# A helical minibinder against a blue copper domain protein

The starting design is an 85-residue helical minibinder that rests its first two helices against a blue (type 1) copper domain-containing protein.

Target: MKTFPCMAALVLAASAAAGAFPAWAHGTDAHAAPDASRPTLSPEQKDWGLAGDGQHARRTITLTMTDDMRFTPDHFQVKRGETVRLRVVNQGQVMHEAVLGTRDSLDAHAQMMLKYPGMEHAEPYMAHVAPGQTEELVWNFNRAGSFDFACLIAGHYQAGMQGRFTVTE

Starting design: DERAEKITDLVIELIKLAQKMPDEKARKVFILKLGFLRQMTEISEMKKYLKEIKEMEKIVADKPEMLKKLKELKKELEEYIKENQ

A model of the two together, with the target as the first chain:
Amino acid sequence: MKTFPCMAALVLAASAAAGAFPAWAHGTDAHAAPDASRPTLSPEQKDWGLAGDGQHARRTITLTMTDDMRFTPDHFQVKRGETVRLRVVNQGQVMHEAVLGTRDSLDAHAQMMLKYPGMEHAEPYMAHVAPGQTEELVWNFNRAGSFDFACLIAGHYQAGMQGRFTVTE
Amino acid sequence: DERAEKITDLVIELIKLAQKMPDEKARKVFILKLGFLRQMTEISEMKKYLKEIKEMEKIVADKPEMLKKLKELKKELEEYIKENQ
Repeated sequence: MKTFPCMAALVLAASAAAGAFPAWAHGTDAHAAPDASRPTLSPEQKDWGLAGDGQHARRTITLTMTDDMRFTPDHFQVKRGETVRLRVVNQGQVMHEAVLGTRDSLDAHAQMMLKYPGMEHAEPYMAHVAPGQTEELVWNFNRAGSFDFACLIAGHYQAGMQGRFTVTE
Repeated sequence: DERAEKITDLVIELIKLAQKMPDEKARKVFILKLGFLRQMTEISEMKKYLKEIKEMEKIVADKPEMLKKLKELKKELEEYIKENQ
């Protein structure tokens, strides 16, 4: 049996949203108070920020995705140091995603998705959103500059499914 | 699989060429059909896709390089289907 890389296998990432999300939200660590004396694993710093803490998110920005390969809005602005809840809404009939990054990081990732569309990663700067669903990511925009976001599903990025964000001083 | 790899390369090449097309609607339609092929896993879907290639040929009928590569893609996909059916 020889098939092209499976988009259905990519949609297995939606299984993570259905099963993992509720379990993670109800996980055993939810009843444990943060221990200030315990070393904490720091989120990995990216050129475009780092994973945020939902308890510190003071602002929610909603990004709507549609099957004409557009984000609405296709740009937003935040101040450096803001932690923001990005609420990502898929109003379409196909899988979409919102991935934060730079033009270079998104271009490279999109090329990999064209070659290996079955390779998906769950990263704090990504939201994979099944048709008709809403997902959230929480991001700390601690690096000033101009950055990008996109859907990297094969064909979607190349068809122009992208936006920009600006982090002001 | 050497044939699957060649099909992948042809799709990538065609997408790069299509990104230069000035007509936004035609560009998006062409690119999305190529992306859809990259997402397919079933031979029955690939057989139906051969009809889509005929429509794509009309979109690029006046672009000899793209048309040539699209016909090559069709040939490789037909052989892939034959080998895996």

From binder helix 1, I12 and I15 lean on target L114, while I15 and Q19 meet target Q158. From helix 2, I31 and L32 cover a patch formed by target M69, G155, H156, Q158 and A159. Binder K28, R38 and Q39 hydrogen-bond to the target's backbone.

Every structure and binding outcome here is computed, not measured. Each mutant is compared with the template, the best design up to that point.

## Helix 2 and its surroundings

What does L32F do in the middle of helix 2?

Result: Predicted binding is much weaker. Leucine nestles against target M69, H156 and A159, whereas the phenylalanine mutant cannot be placed reliably. A rigid ring is probably too bulky for this spot.

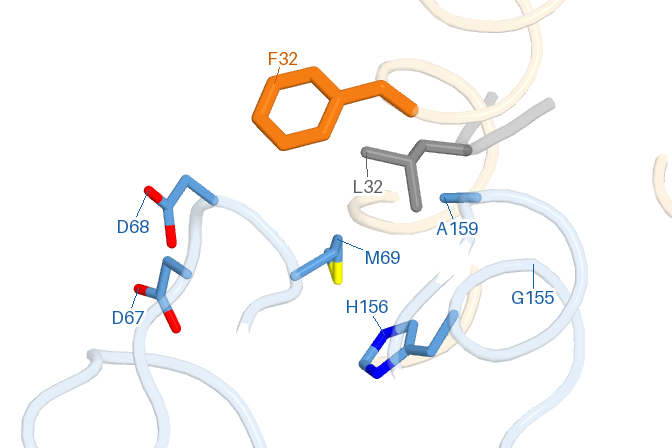
L32F near target M69, H156 and A159, with the old side chain gray, the new one orange and target residues blue. Each close-up shows one of several predicted models, with close polar atoms joined by dashes; the text goes by what most predictions agree on, which may be fewer bonds.

How does L37A, farther along the helix, fare?

Result: It ranks far lower. L37 has no lasting contact with the target, yet with alanine the complex becomes uncertain. The leucine may support the binder's own fold.

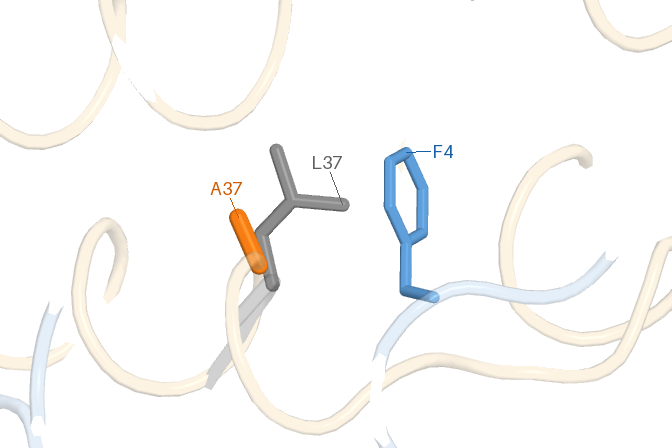
L37A overlaid on the template's pose, near target F4.

What happens when I31V removes one carbon?

Result: Predicted binding is essentially unchanged, and the template stays. Valine reaches the same target residues, G155, Q158 and A159, as the pose shifts and binder K28 picks up target A159. A smaller branched, nonpolar side chain seems sufficient.

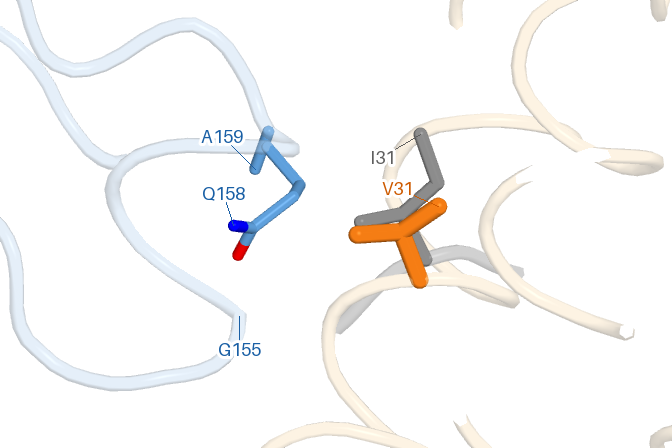
I31V beside target G155, Q158 and A159.

What about Q39I together with M46Y in helix 3?

Result: Predicted affinity is lower. Q39 touches target M7 and hydrogen-bonds to the backbone of target A154; isoleucine only rests against A154. Neither residue at 46 holds a contact, and the shifted pose brings binder E42 against target P117. The lost hydrogen bond is a plausible cost, but the replacements are not separated.

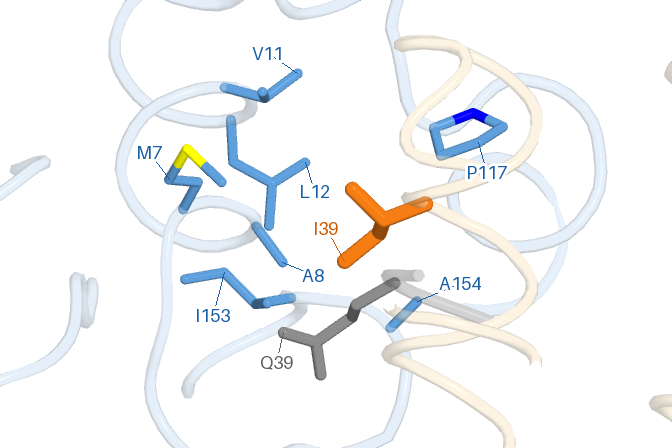
Q39I among target residues including M7, I153 and A154.

How does a ring behave at position 37, in L37F?

Result: The modelled interaction gets much weaker, with no dependable binding geometry. Both shrinking and enlarging this leucine are costly, suggesting a close fit within the binder that target contacts do not reveal.

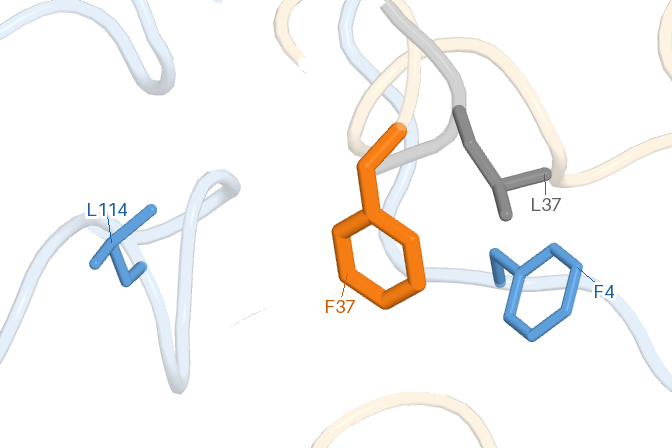
L37F overlaid on the template's pose, with target F4 and L114.

## Helix 1 and the periphery

What follows from pairing T8N with I15V in helix 1?

Result: Predicted binding is sharply reduced, and the binder's placement is uncertain. T8 only grazes target L114 and K115, while I15 sits against L114 and Q158. Valine may fall short there, and asparagine favors helices poorly; either could contribute.

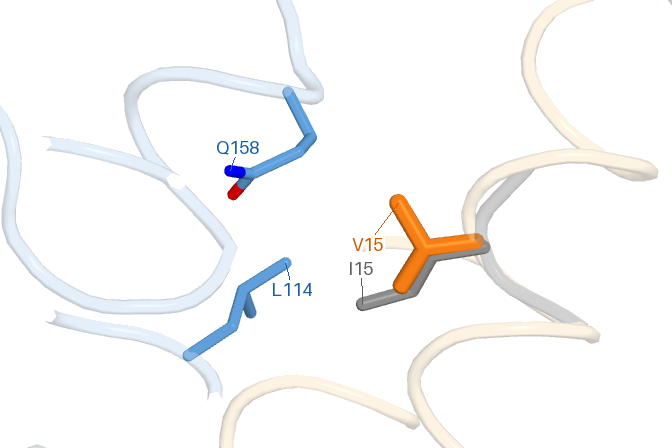
I15V overlaid on the template's pose, beside target L114 and Q158.

What do E24Q in helix 2 and M46E in helix 3 do together?

Result: This mutant ranks far lower and finds no reliable pose. It removes one negative charge and puts another in place of a nonpolar side chain. Neither original residue steadily touches the target in this template, so contacts leave the loss unexplained.

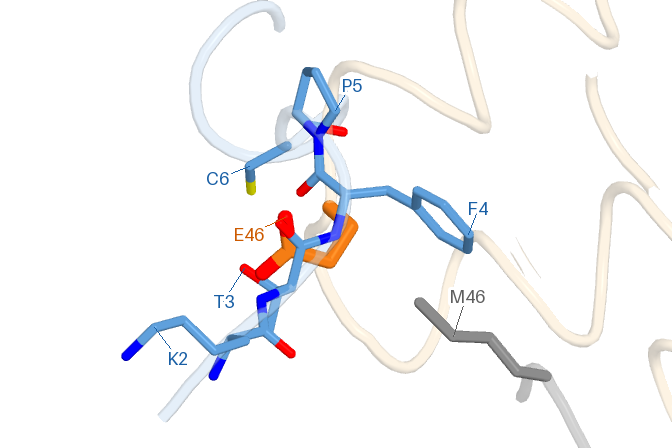
M46E overlaid on the template's pose, near target residues K2 through C6.

What comes of K6R and D9E, which preserve both charges in helix 1?

Result: Predicted binding is weaker. The pose shifts, although neither position engages the target before or after. The contacts offer no explanation.

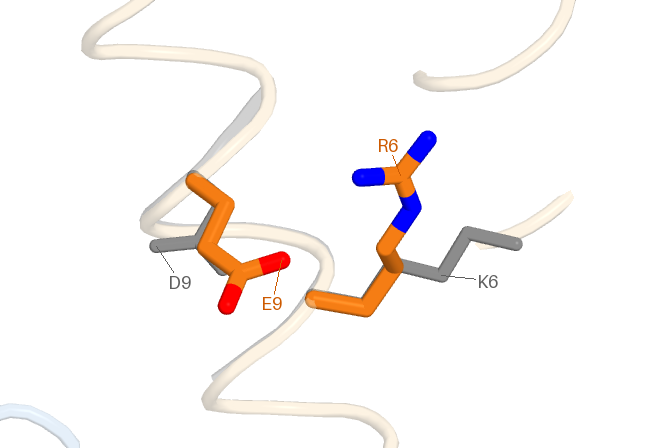
K6R and D9E, with no target residue close enough to draw.

## Position 31 and helix 3

How does I31S fare alongside I43Y in helix 3?

Result: Predicted affinity is much lower, and no pose is trustworthy. Serine replaces the nonpolar group covering target G155, Q158 and A159, while I43 has no regular target contact to lose. This pair alone cannot assign the cost.

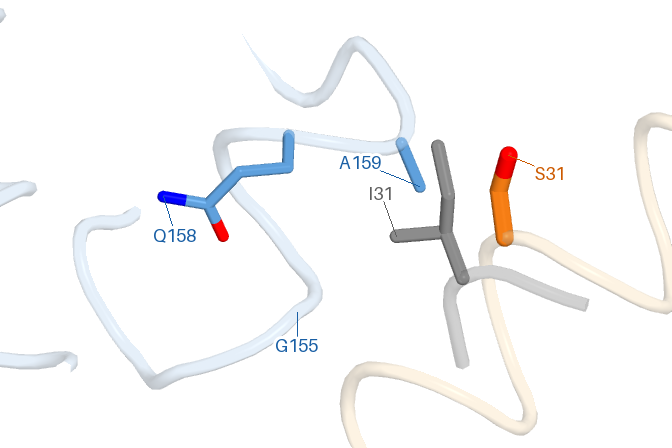
I31S overlaid on the template's pose, with target G155, Q158 and A159.

And I31S by itself?

Result: Again, predicted binding is much weaker. The binder adopts a different pose, with serine just brushing target A154 and G155. Since valine is tolerated, the patch appears to need nonpolar bulk that a small hydroxyl side chain cannot supply.

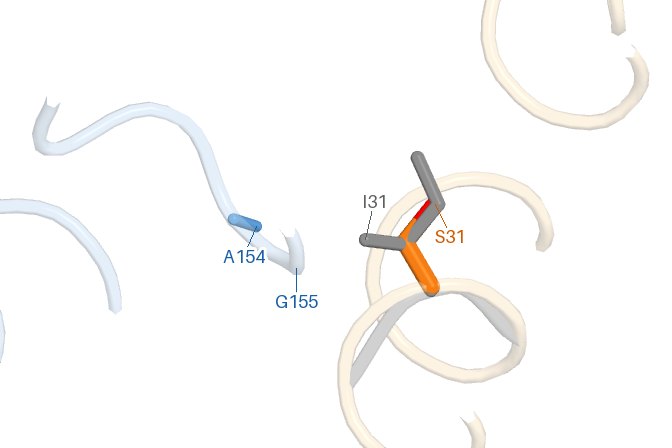
I31S near target A154 and G155, with the old binder overlaid on the new pose.

What does Y49R do in helix 3?

Result: Predicted binding is improved, and this mutant becomes the template. Neither tyrosine nor arginine maintains a target contact, but the pose shifts: binder I12 gains target K115, R38 gains A154, and Q39 gains I153. The benefit seems indirect, perhaps from how the helices settle.

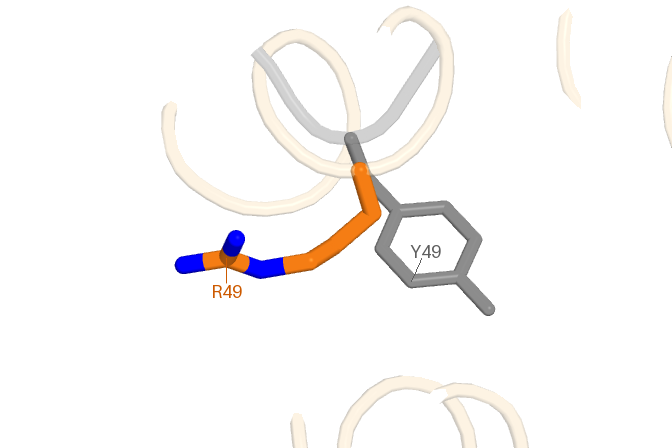
Y49R, with no target residue close enough to draw.

## The binding face of helices 1 and 2

How does I12R fare on this template?

Result: The modelled interaction gets far weaker, and the binder has no well-defined position. Isoleucine lies against target L114 and K115. Arginine probably suits neither, bringing positive charge to a leucine and a lysine.

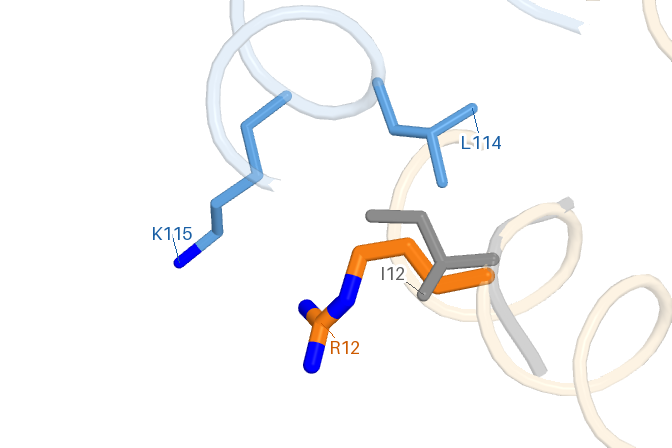
I12R overlaid on the template's pose, beside target L114 and K115.

What does one extra carbon do in V29I, on helix 2?

Result: The mutant ranks about the same and is not carried forward. The pose shifts, but neither side chain has a steady target partner, consistent with a position that tolerates this small change.

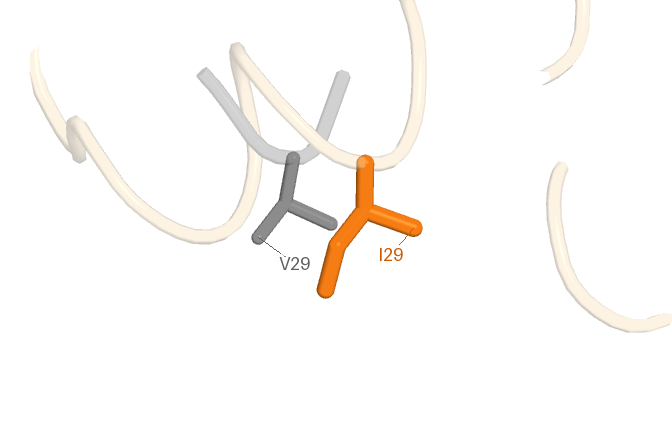
V29I, with no target residue close enough to draw.

What happens with L32I plus M40A, in the loop after helix 2?

Result: Predicted affinity is higher, and both replacements join the template. Isoleucine keeps target M69 but gives up H156 and A159; position 40 stays out of contact. As the pose shifts, binder F36 meets target V94 and Q39 leaves target I153. Position 32 evidently accepts a side chain of leucine's size, though neither replacement can take sole credit.

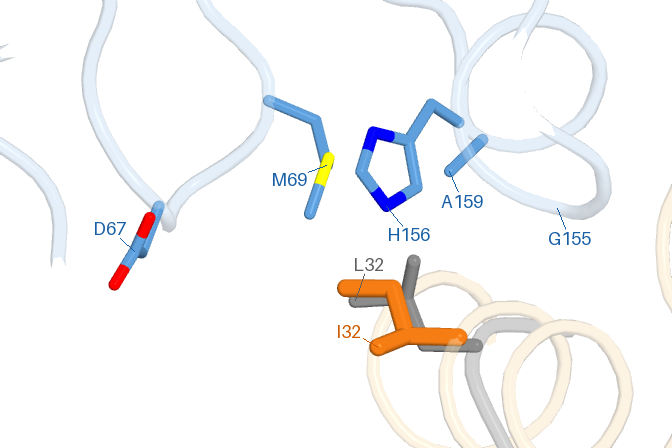
L32I near target M69, H156 and A159.

What does F36E do at the contact with target V94?

Result: Predicted binding is stronger, making this the new template. Glutamate loses the V94 contact, and binder R38 loses its packing against target L114 and A154. These losses do not explain the gain; a charged side chain may simply suit a partly exposed position better.

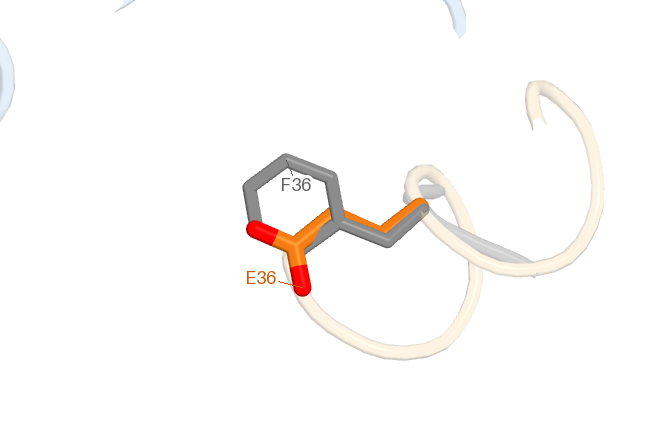
F36E with the old binder overlaid on the new pose, and no target residue close enough to draw.

What does R38Y do in helix 2?

Result: Predicted binding is greatly reduced. Arginine hydrogen-bonds to the backbone of target L114 and K115 and lies against P117; tyrosine keeps only P117. Binder Q19 also loses a hydrogen bond to the backbone of target Q158. Arginine's reach and multiple donors probably suit these carbonyls in a way tyrosine cannot.

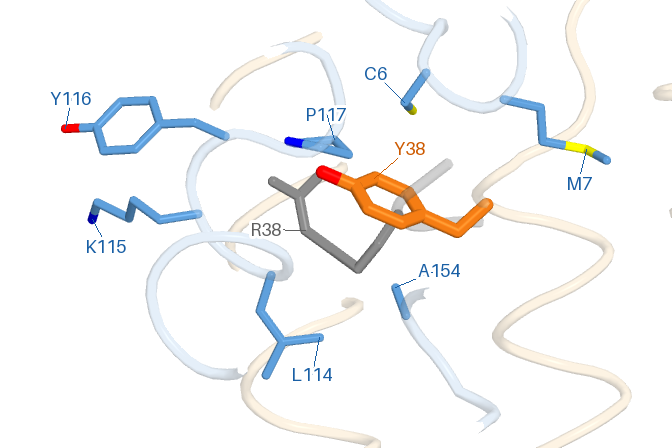
R38Y near target L114, K115 and P117.

## The complete interface

The best design carries L32I, F36E, M40A and Y49R. It ranks far higher than the start, and its interface is predicted with confidence.

Final design: DERAEKITDLVIELIKLAQKMPDEKARKVFIIKLGELRQATEISEMKKRLKEIKEMEKIVADKPEMLKKLKELKKELEEYIKENQ

Binder E24 now forms a salt bridge with target R70, although binder K28 puts a like charge near that arginine. Binder M46 rests on target F4 and M7, and binder Y80 also meets F4.

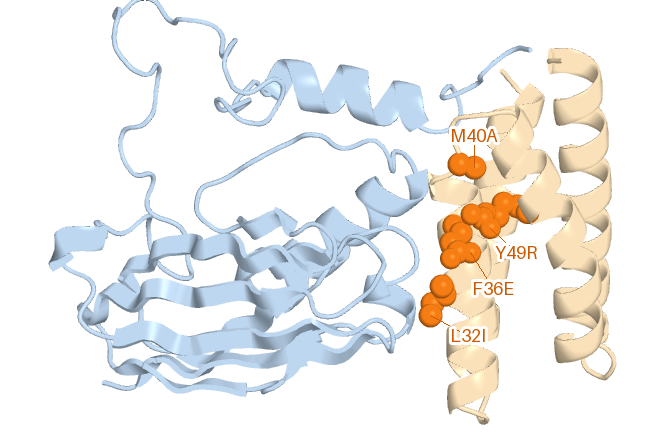
The final complex, with the target pale blue, the binder pale orange and changed side chains as orange spheres.

## What this target wants

The predictions favor aliphatic side chains at the center: isoleucine at binder positions 12 and 15 against target L114, isoleucine or valine at 31 against target G155, Q158 and A159, and isoleucine or leucine at 32 against target M69. Around them, binder Q19, K28, R38 and Q39 donate hydrogen bonds to the target's backbone, with the clearest evidence for R38. Binder E24, M46 and Y80 extend the modelled interface, though none is tested alone.

Away from direct contacts, the predictions favor keeping binder L37 and using E36 and R49, with A40 supported only alongside I32. They disfavor arginine at 12, serine at 31, phenylalanine at 32, alanine or phenylalanine at 37, and tyrosine at 38.